The binder, an antibody Fv, covered a largely helical patch on an orphan protein from Vibrio, along with neighbouring strands and loops. All structures and outcomes described here were computed, and no affinity was measured.

Target sequence: MRLKTLLSLALFSVGVNADDTHVSEISNIQCAMDSEYCEIVLPNALNIKSDCAGNQVLVSTSEQQTISVLASAMFTQTKVKFHISEACEQGSPVVQSYQMIKG

Starting design: VH: QVQLVQSGAEVKKPGSSVKVSCKASGYTSPVSIIHWVRQAPGQGLEWIGVISLLFGRDAYNQKFKGRATITADKSTSTAYMELSSLRSEDTAVYYCARIGFSYEVLVLAFSVWGQGTLVTVSS VL: QIQLTQSPSSLSASVGDRVTITCSASSSVNELYWYQQKPGKAPKAWIYKTSNLYSGVPSRFSGSGSGTDYTLTISSLQPEDFATYYCQQFYKSELTFGGGTKVEIK

In silico complex, binder last:
Amino acid sequence: MRLKTLLSLALFSVGVNADDTHVSEISNIQCAMDSEYCEIVLPNALNIKSDCAGNQVLVSTSEQQTISVLASAMFTQTKVKFHISEACEQGSPVVQSYQMIKG
Amino acid sequence: QVQLVQSGAEVKKPGSSVKVSCKASGYTSPVSIIHWVRQAPGQGLEWIGVISLLFGRDAYNQKFKGRATITADKSTSTAYMELSSLRSEDTAVYYCARIGFSYEVLVLAFSVWGQGTLVTVSS
Amino acid sequence: QIQLTQSPSSLSASVGDRVTITCSASSSVNELYWYQQKPGKAPKAWIYKTSNLYSGVPSRFSGSGSGTDYTLTISSLQPEDFATYYCQQFYKSELTFGGGTKVEIK
């Protein structure tokens, strides 16, 4: 019987699936031609357990549709619920998924 | 490639309303965000507001809340700006504009502008 | 709301001159945008994110600045540079333009 496997999955869920979500408006979006990531700048610091606490989240520059949607949210003052990585890239978490909050 | 074509000039009386249209044509970006900006004769640029054609949300410069209404028709790729309770100081060229890309990177600058619509408010 | 004050409001200069236009913000902003507008025409995107030239903008143009103080510089003024230049910022929920700087060629 695989009881150890179920316990291992539960432990990984706690370690991997931390509640790393943040609801915020977007203050700015900073993309550079030679950067791997666009910076999504938030008005307040992230309230997360990760060591990459700060006021920004990252989106790969190749995710043009995501970046365009987030720009729409920025200009229309639409709040976004971000699901962010536990690991840091360049001192900030990476957006894994997002949802527009009904305004 | 992308063009914004606006409706023609209008002459209006004080107290009336005007509705200016802005039709997007040509190759479209993944996001359709239309801003409205006006310029009174001999004056600078003034932002009125914005609409996202993607999810139909709008936002306004506080100065224009209550008088400006920005709407869109996704099926025709057209945005509209309506300004009510017109006064002589609303005489201006009204522009629609959108953000775009420079060298495949999204820039938050107004890169495509309509030709402008002169709205004259006089008795 | 962040106010952008451009200086000078107008200037007249000769072809070949170095021209500097300033844009001062009432509080710190992260980056600034510049537009060129010729009479009877819509504005054109010119400089984005403080210092990056928009596509097709000649290399004689440059932008710099941080915090509250920003500049647009034309290293060697050309006849086609006769225009009005506007700065613009967006922060939080407000988008504002500077009052403009009219550049006249002598």

Numbering is sequential along each chain. Binder residues are marked HC (heavy chain) or LC (light chain), and unmarked residues are the target's. At the start, both chains gathered around target F75, while CDR-H3 reached across to Q64, I67, C31 and M33. Each variant was built on and compared with the incumbent, the best design so far, and only improvements were carried forward.

The first variant combined HC S52Q and HC E104Q. The CDR-H2 serine had grazed target S72 and T76, and the CDR-H3 glutamate had made a backbone hydrogen bond to Q64. The pair was flagged as probably binding more loosely than the starting design. No reliable complex emerged, leaving the cause unclear.

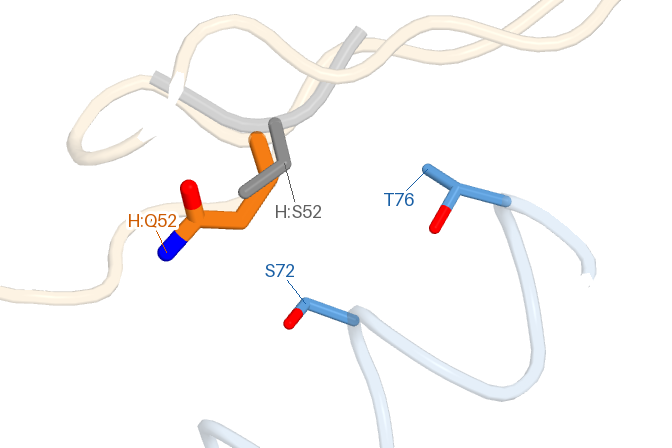
HC S52Q is shown beside target S72 and T76, with the old side chain gray, the new one orange and target residues blue. In every panel, a dashed line is a polar contact in that particular model; the text follows the consensus of the predictions, so the two can differ.

HC S52L replaced the same serine, together with LC K49I, where the CDR-L2 lysine had hydrogen-bonded to the backbone of target C31. This variant was predicted to be far less able to bind. Its placement was also uncertain. An isoleucine side chain cannot donate that hydrogen bond, and extra bulk at HC 52 may have crowded the helix in both variants.

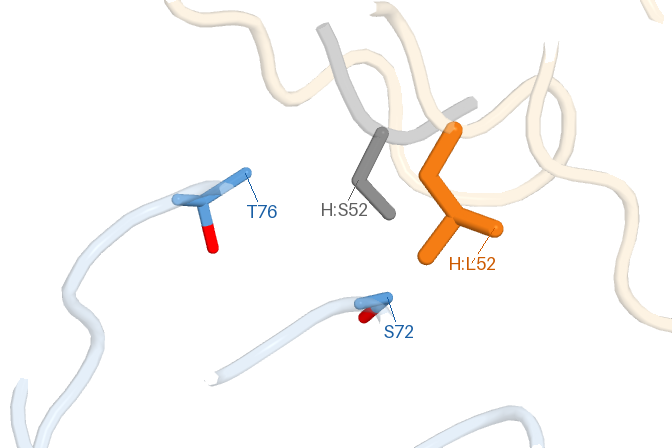
HC S52L is shown beside target S72 and T76.

LC S93T added a methyl group to a CDR-L3 serine resting against target Q77. The computed outcome was no real change in binding. Threonine kept that contact and LC N30 picked up N28, with no evident benefit, so the serine stayed.

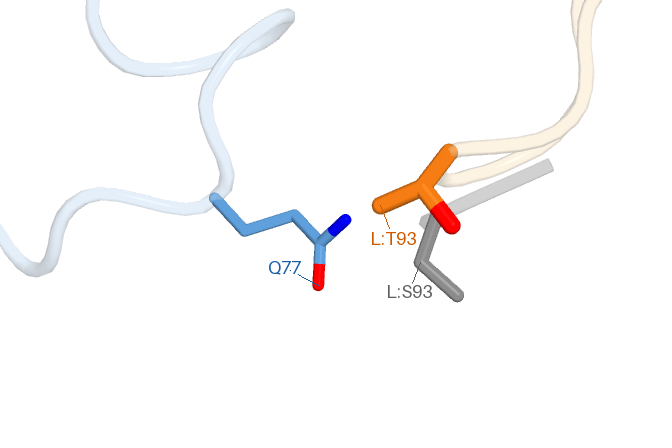
LC S93T is shown with target Q77.

HC H35V shortened a CDR-H1 residue that had lain against target F75. With valine installed, the Fv was expected to be an inferior binder. Valine made no lasting target contact, and CDR-H3 lost contacts with C31, M33 and I67. The histidine may therefore have helped seat the wider interface.

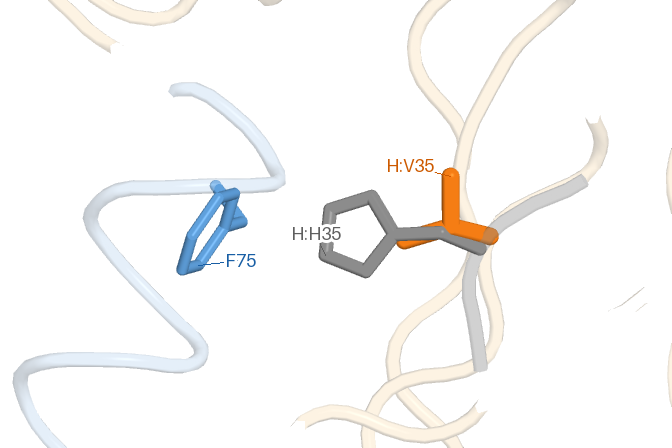
HC H35V is shown with target F75.

HC L106I changed a CDR-H3 leucine touching target I67, while LC Y48W enlarged a framework residue with no stable target contact. The pair was flagged as probably looser than the incumbent in the prediction. Isoleucine still met I67, and tryptophan only brushed C31 and M33. These contacts did not explain the loss.

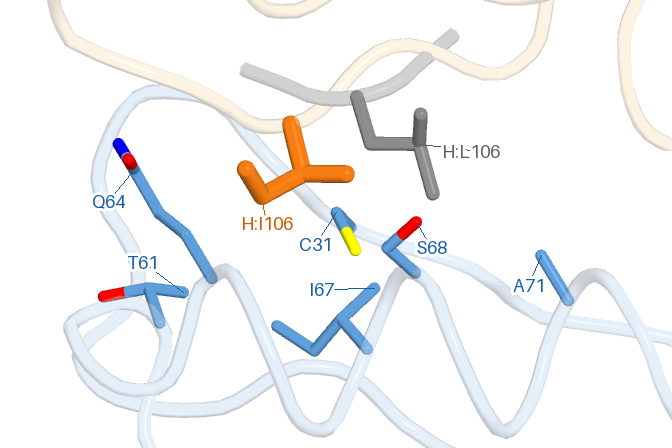
HC L106I is shown with target residues including Q64, I67 and A71.

HC P30V replaced a CDR-H1 proline that had skimmed target Q65 and S68. The swap was predicted to leave the Fv about as able to bind. Valine found no consistent partner, suggesting that this peripheral position contributed little, and the proline was kept.

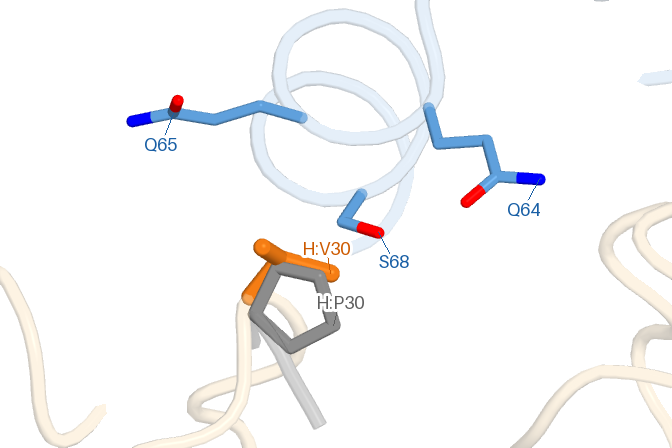
HC P30V is shown near target Q64, Q65 and S68.

LC F90T removed a CDR-L3 aromatic ring that had pressed against target M74 and F75. The modelled outcome was a large gain in binding, and this variant became the incumbent. Threonine itself only grazed N28, but contacts shifted elsewhere. HC F101 reached I67, and LC Y48 and LC K49 settled against M33, while HC I33 left A71, HC Y103 left M33 and LC S93 left Q77. Despite its own hydrophobic contacts, the bulky ring may have kept the Fv from a better overall fit.

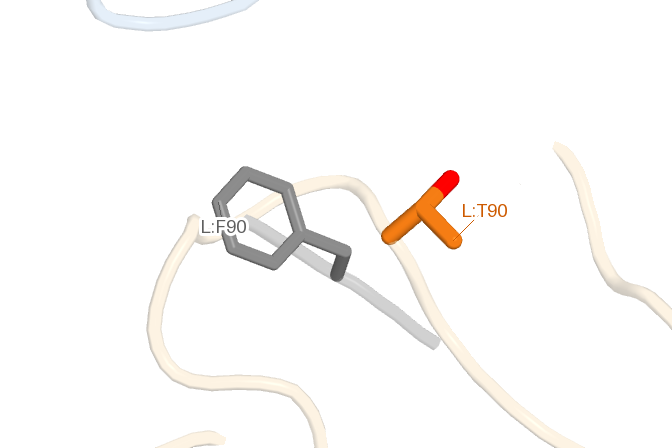
LC F90T is shown with the old binder laid onto the new pose and no target residue close enough to be drawn.

HC L108F enlarged the CDR-H3 leucine lying against target M74 and F75. It came with LC K49M, replacing the lysine that bonded to the C31 backbone and touched M33. With both installed, the Fv was predicted to be a far inferior binder. Phenylalanine kept the leucine's partners and added I29 and A71, whereas methionine scarcely reached C31 and A32. HC F101 also lost I67. The missing hydrogen bond or the larger ring could have been responsible.

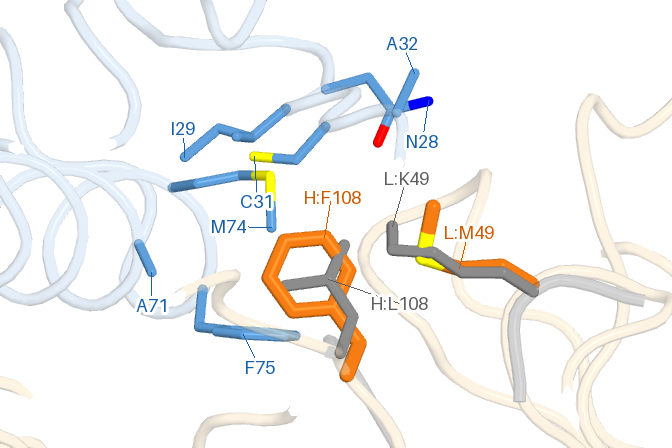
HC L108F and LC K49M are shown with target residues including I29, C31, M74 and F75.

HC I33L altered a CDR-H1 contact with target S72 and F75, and HC L106G removed the side chain that met I67. Modelling flagged the pair as probably far looser than the incumbent. The Fv could not be placed reliably. Glycine may have cost both hydrophobic contact and loop rigidity, although this variant did not separate the swaps.

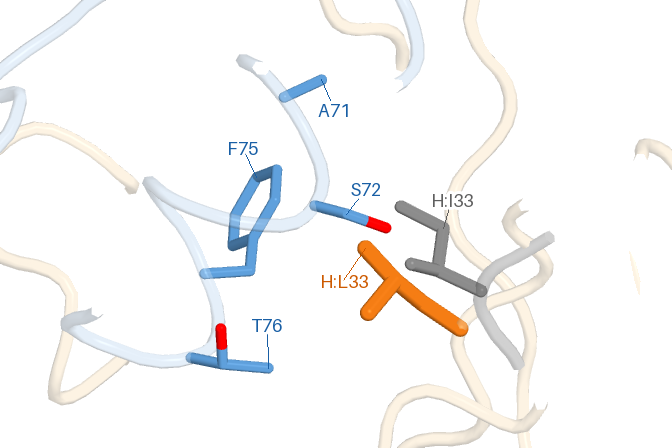
HC I33L is shown with target A71, S72, F75 and T76.

HC F55H and HC R57K changed CDR-H2, where phenylalanine had touched target S72 and M100, and arginine T76 and T78. The variant was predicted to be better able to bind and became the incumbent. Histidine hydrogen-bonded to S72 while lying against T76 and M100, lysine kept the arginine's partners, and HC L54 gained V69. A polar ring plausibly suited this hydroxyl-bearing stretch of helix, but neither swap was tested alone.

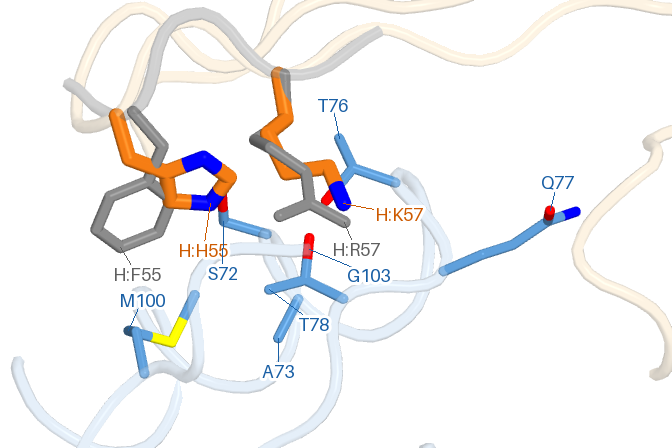
HC F55H and HC R57K are shown with target residues including S72, T76, T78 and M100.

HC H35L put leucine in place of the histidine against target F75. The computed outcome was a large loss of binding. Like valine, leucine held no stable target contact. HC F110 and LC T90 now touched F75, but contacts with C31, M33 and I67 were again lost. Hydrophobicity alone apparently could not replace the histidine's flat, polar ring.

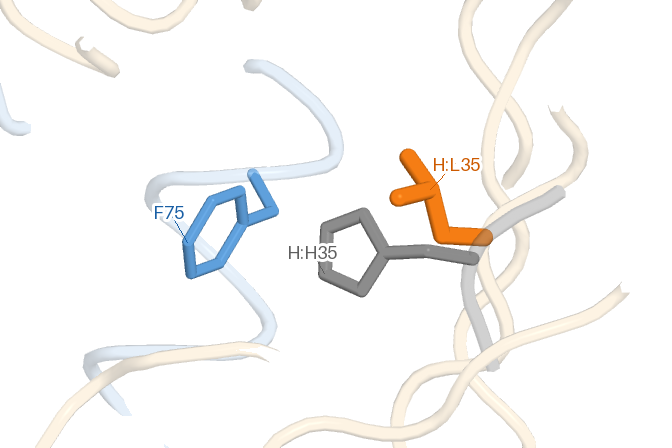
HC H35L is shown with target F75.

HC K57Q neutralised the lysine beside target T76 and T78, and HC V105L lengthened a CDR-H3 valine touching C31 and M33. With these installed, the Fv was expected to be a much poorer binder. Glutamine kept both threonine contacts, but leucine lost C31, and HC F101 parted from Q64. Either the lost charge or the altered shape might have accounted for the result.

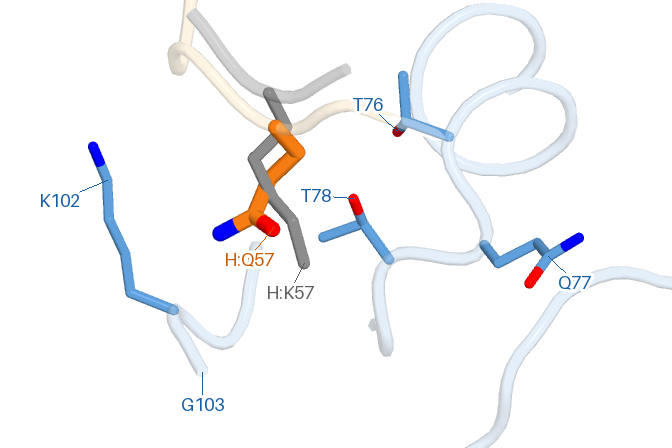
HC K57Q is shown with target residues including T76, Q77 and T78.

HC L108Q placed an amide where leucine had met target M74 and F75. The swap was flagged as probably far looser than the incumbent in the model. Glutamine hydrogen-bonded instead to N28 and the I29 backbone, and LC S93 traded F75 for a hydrogen bond to Q77. The new polar bonds apparently did not repay the lost hydrophobic packing.

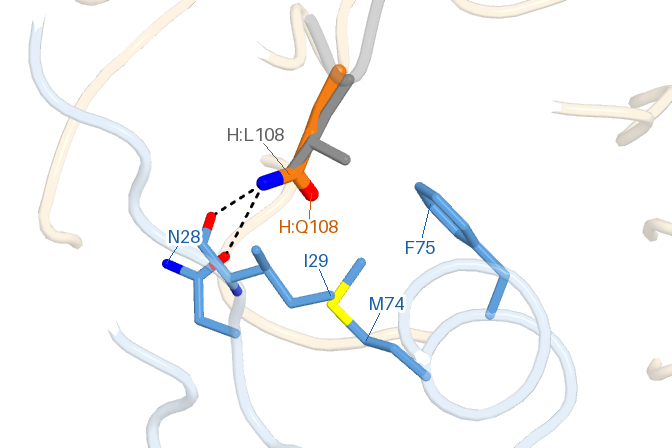
HC L108Q is shown with target N28, I29, M74 and F75.

HC V105I extended the valine contacting target C31 and M33. This was predicted to leave the Fv about as able to bind, so valine stayed. Unlike leucine, isoleucine retained both contacts, perhaps because it shares valine's branching at the beta carbon.

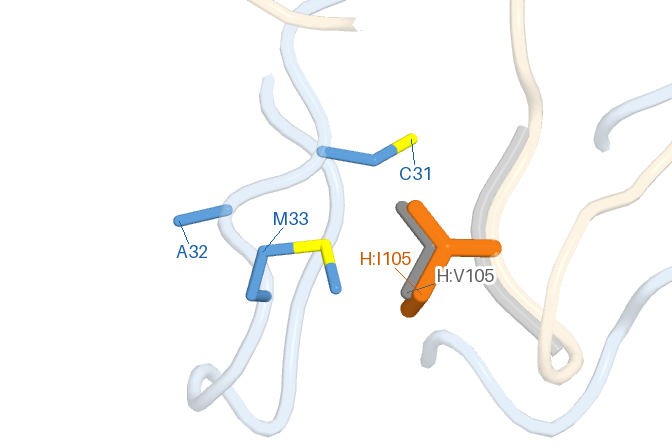
HC V105I is shown with target C31, A32 and M33.

HC I33L, now alone, replaced the isoleucine against target S72 and F75. The predicted outcome was a gain in binding, making this the incumbent. Leucine kept both partners, and HC H55 gained a hydrogen bond to T76, possibly through a small adjustment in packing. This pointed to HC L106G as the likelier cause of the earlier paired loss, although the incumbent had changed in between.

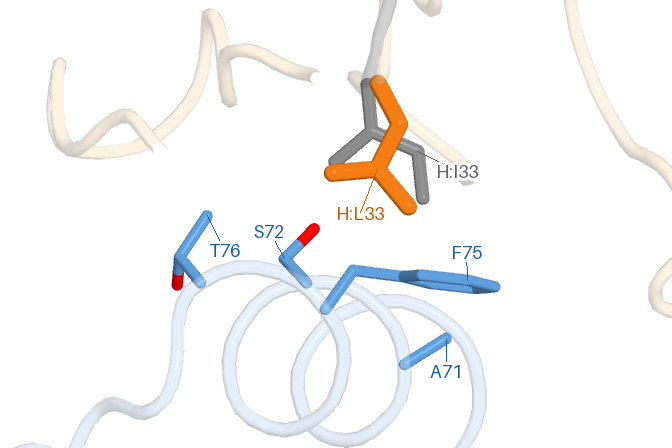
HC I33L is shown with target A71, S72, F75 and T76.

HC L108F was paired with LC N30D. The leucine had contacted target M74 and F75, and the CDR-L1 asparagine Q30. With both installed, the Fv was modelled as a far inferior binder. Phenylalanine kept both partners and aspartate hydrogen-bonded to N28 and Q30, but the bonds from HC H55 to T76 and HC E104 to Q64 disappeared, as did the HC L106 contact with I29. Both variants carrying HC L108F fared badly, suggesting that the ring was too bulky, though it was never tested alone.

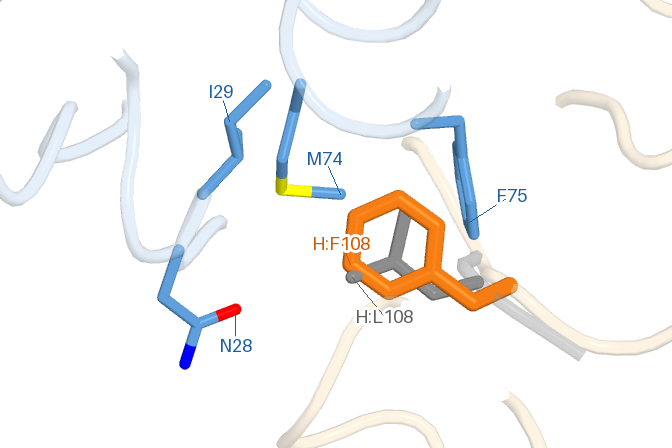
HC L108F is shown with target N28, I29, M74 and F75.

The best design overall carried HC I33L, HC F55H, HC R57K and LC F90T. It was predicted to bind far better than the starting design, with a confidently modelled interface.

Final design: VH: QVQLVQSGAEVKKPGSSVKVSCKASGYTSPVSLIHWVRQAPGQGLEWIGVISLLHGKDAYNQKFKGRATITADKSTSTAYMELSSLRSEDTAVYYCARIGFSYEVLVLAFSVWGQGTLVTVSS VL: QIQLTQSPSSLSASVGDRVTITCSASSSVNELYWYQQKPGKAPKAWIYKTSNLYSGVPSRFSGSGSGTDYTLTISSLQPEDFATYYCQQTYKSELTFGGGTKVEIK

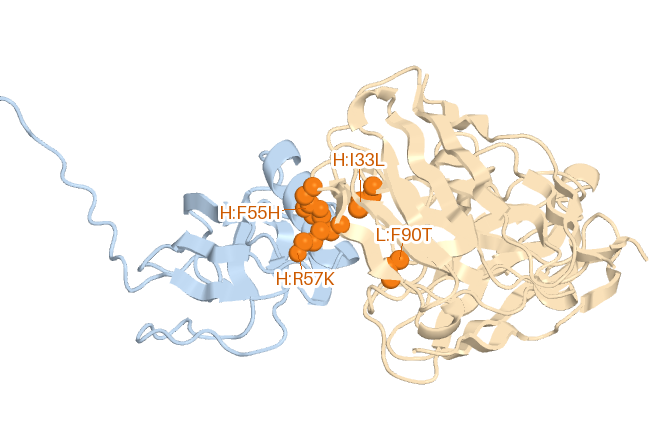
The whole final complex is shown with the target pale blue, the binder pale orange and the side chains that differ from the start as orange spheres.

The predictions favored a close but uncrowded enclosure of target F75, with leucine at HC 33 and HC 108, histidine at HC 35, and threonine in place of phenylalanine at LC 90. Near target T76 and T78, they preferred histidine at HC 55 paired with lysine at HC 57. At target C31 and M33, they favored a beta-branched residue at HC 105 and a hydrogen-bonding lysine at LC 49, with leucine at HC 106 against I67, although the losses at these three positions all came from paired swaps. The changes to avoid were aliphatic replacements for HC H35, a polar or probably an aromatic residue at HC 108, and possibly added bulk at HC 52.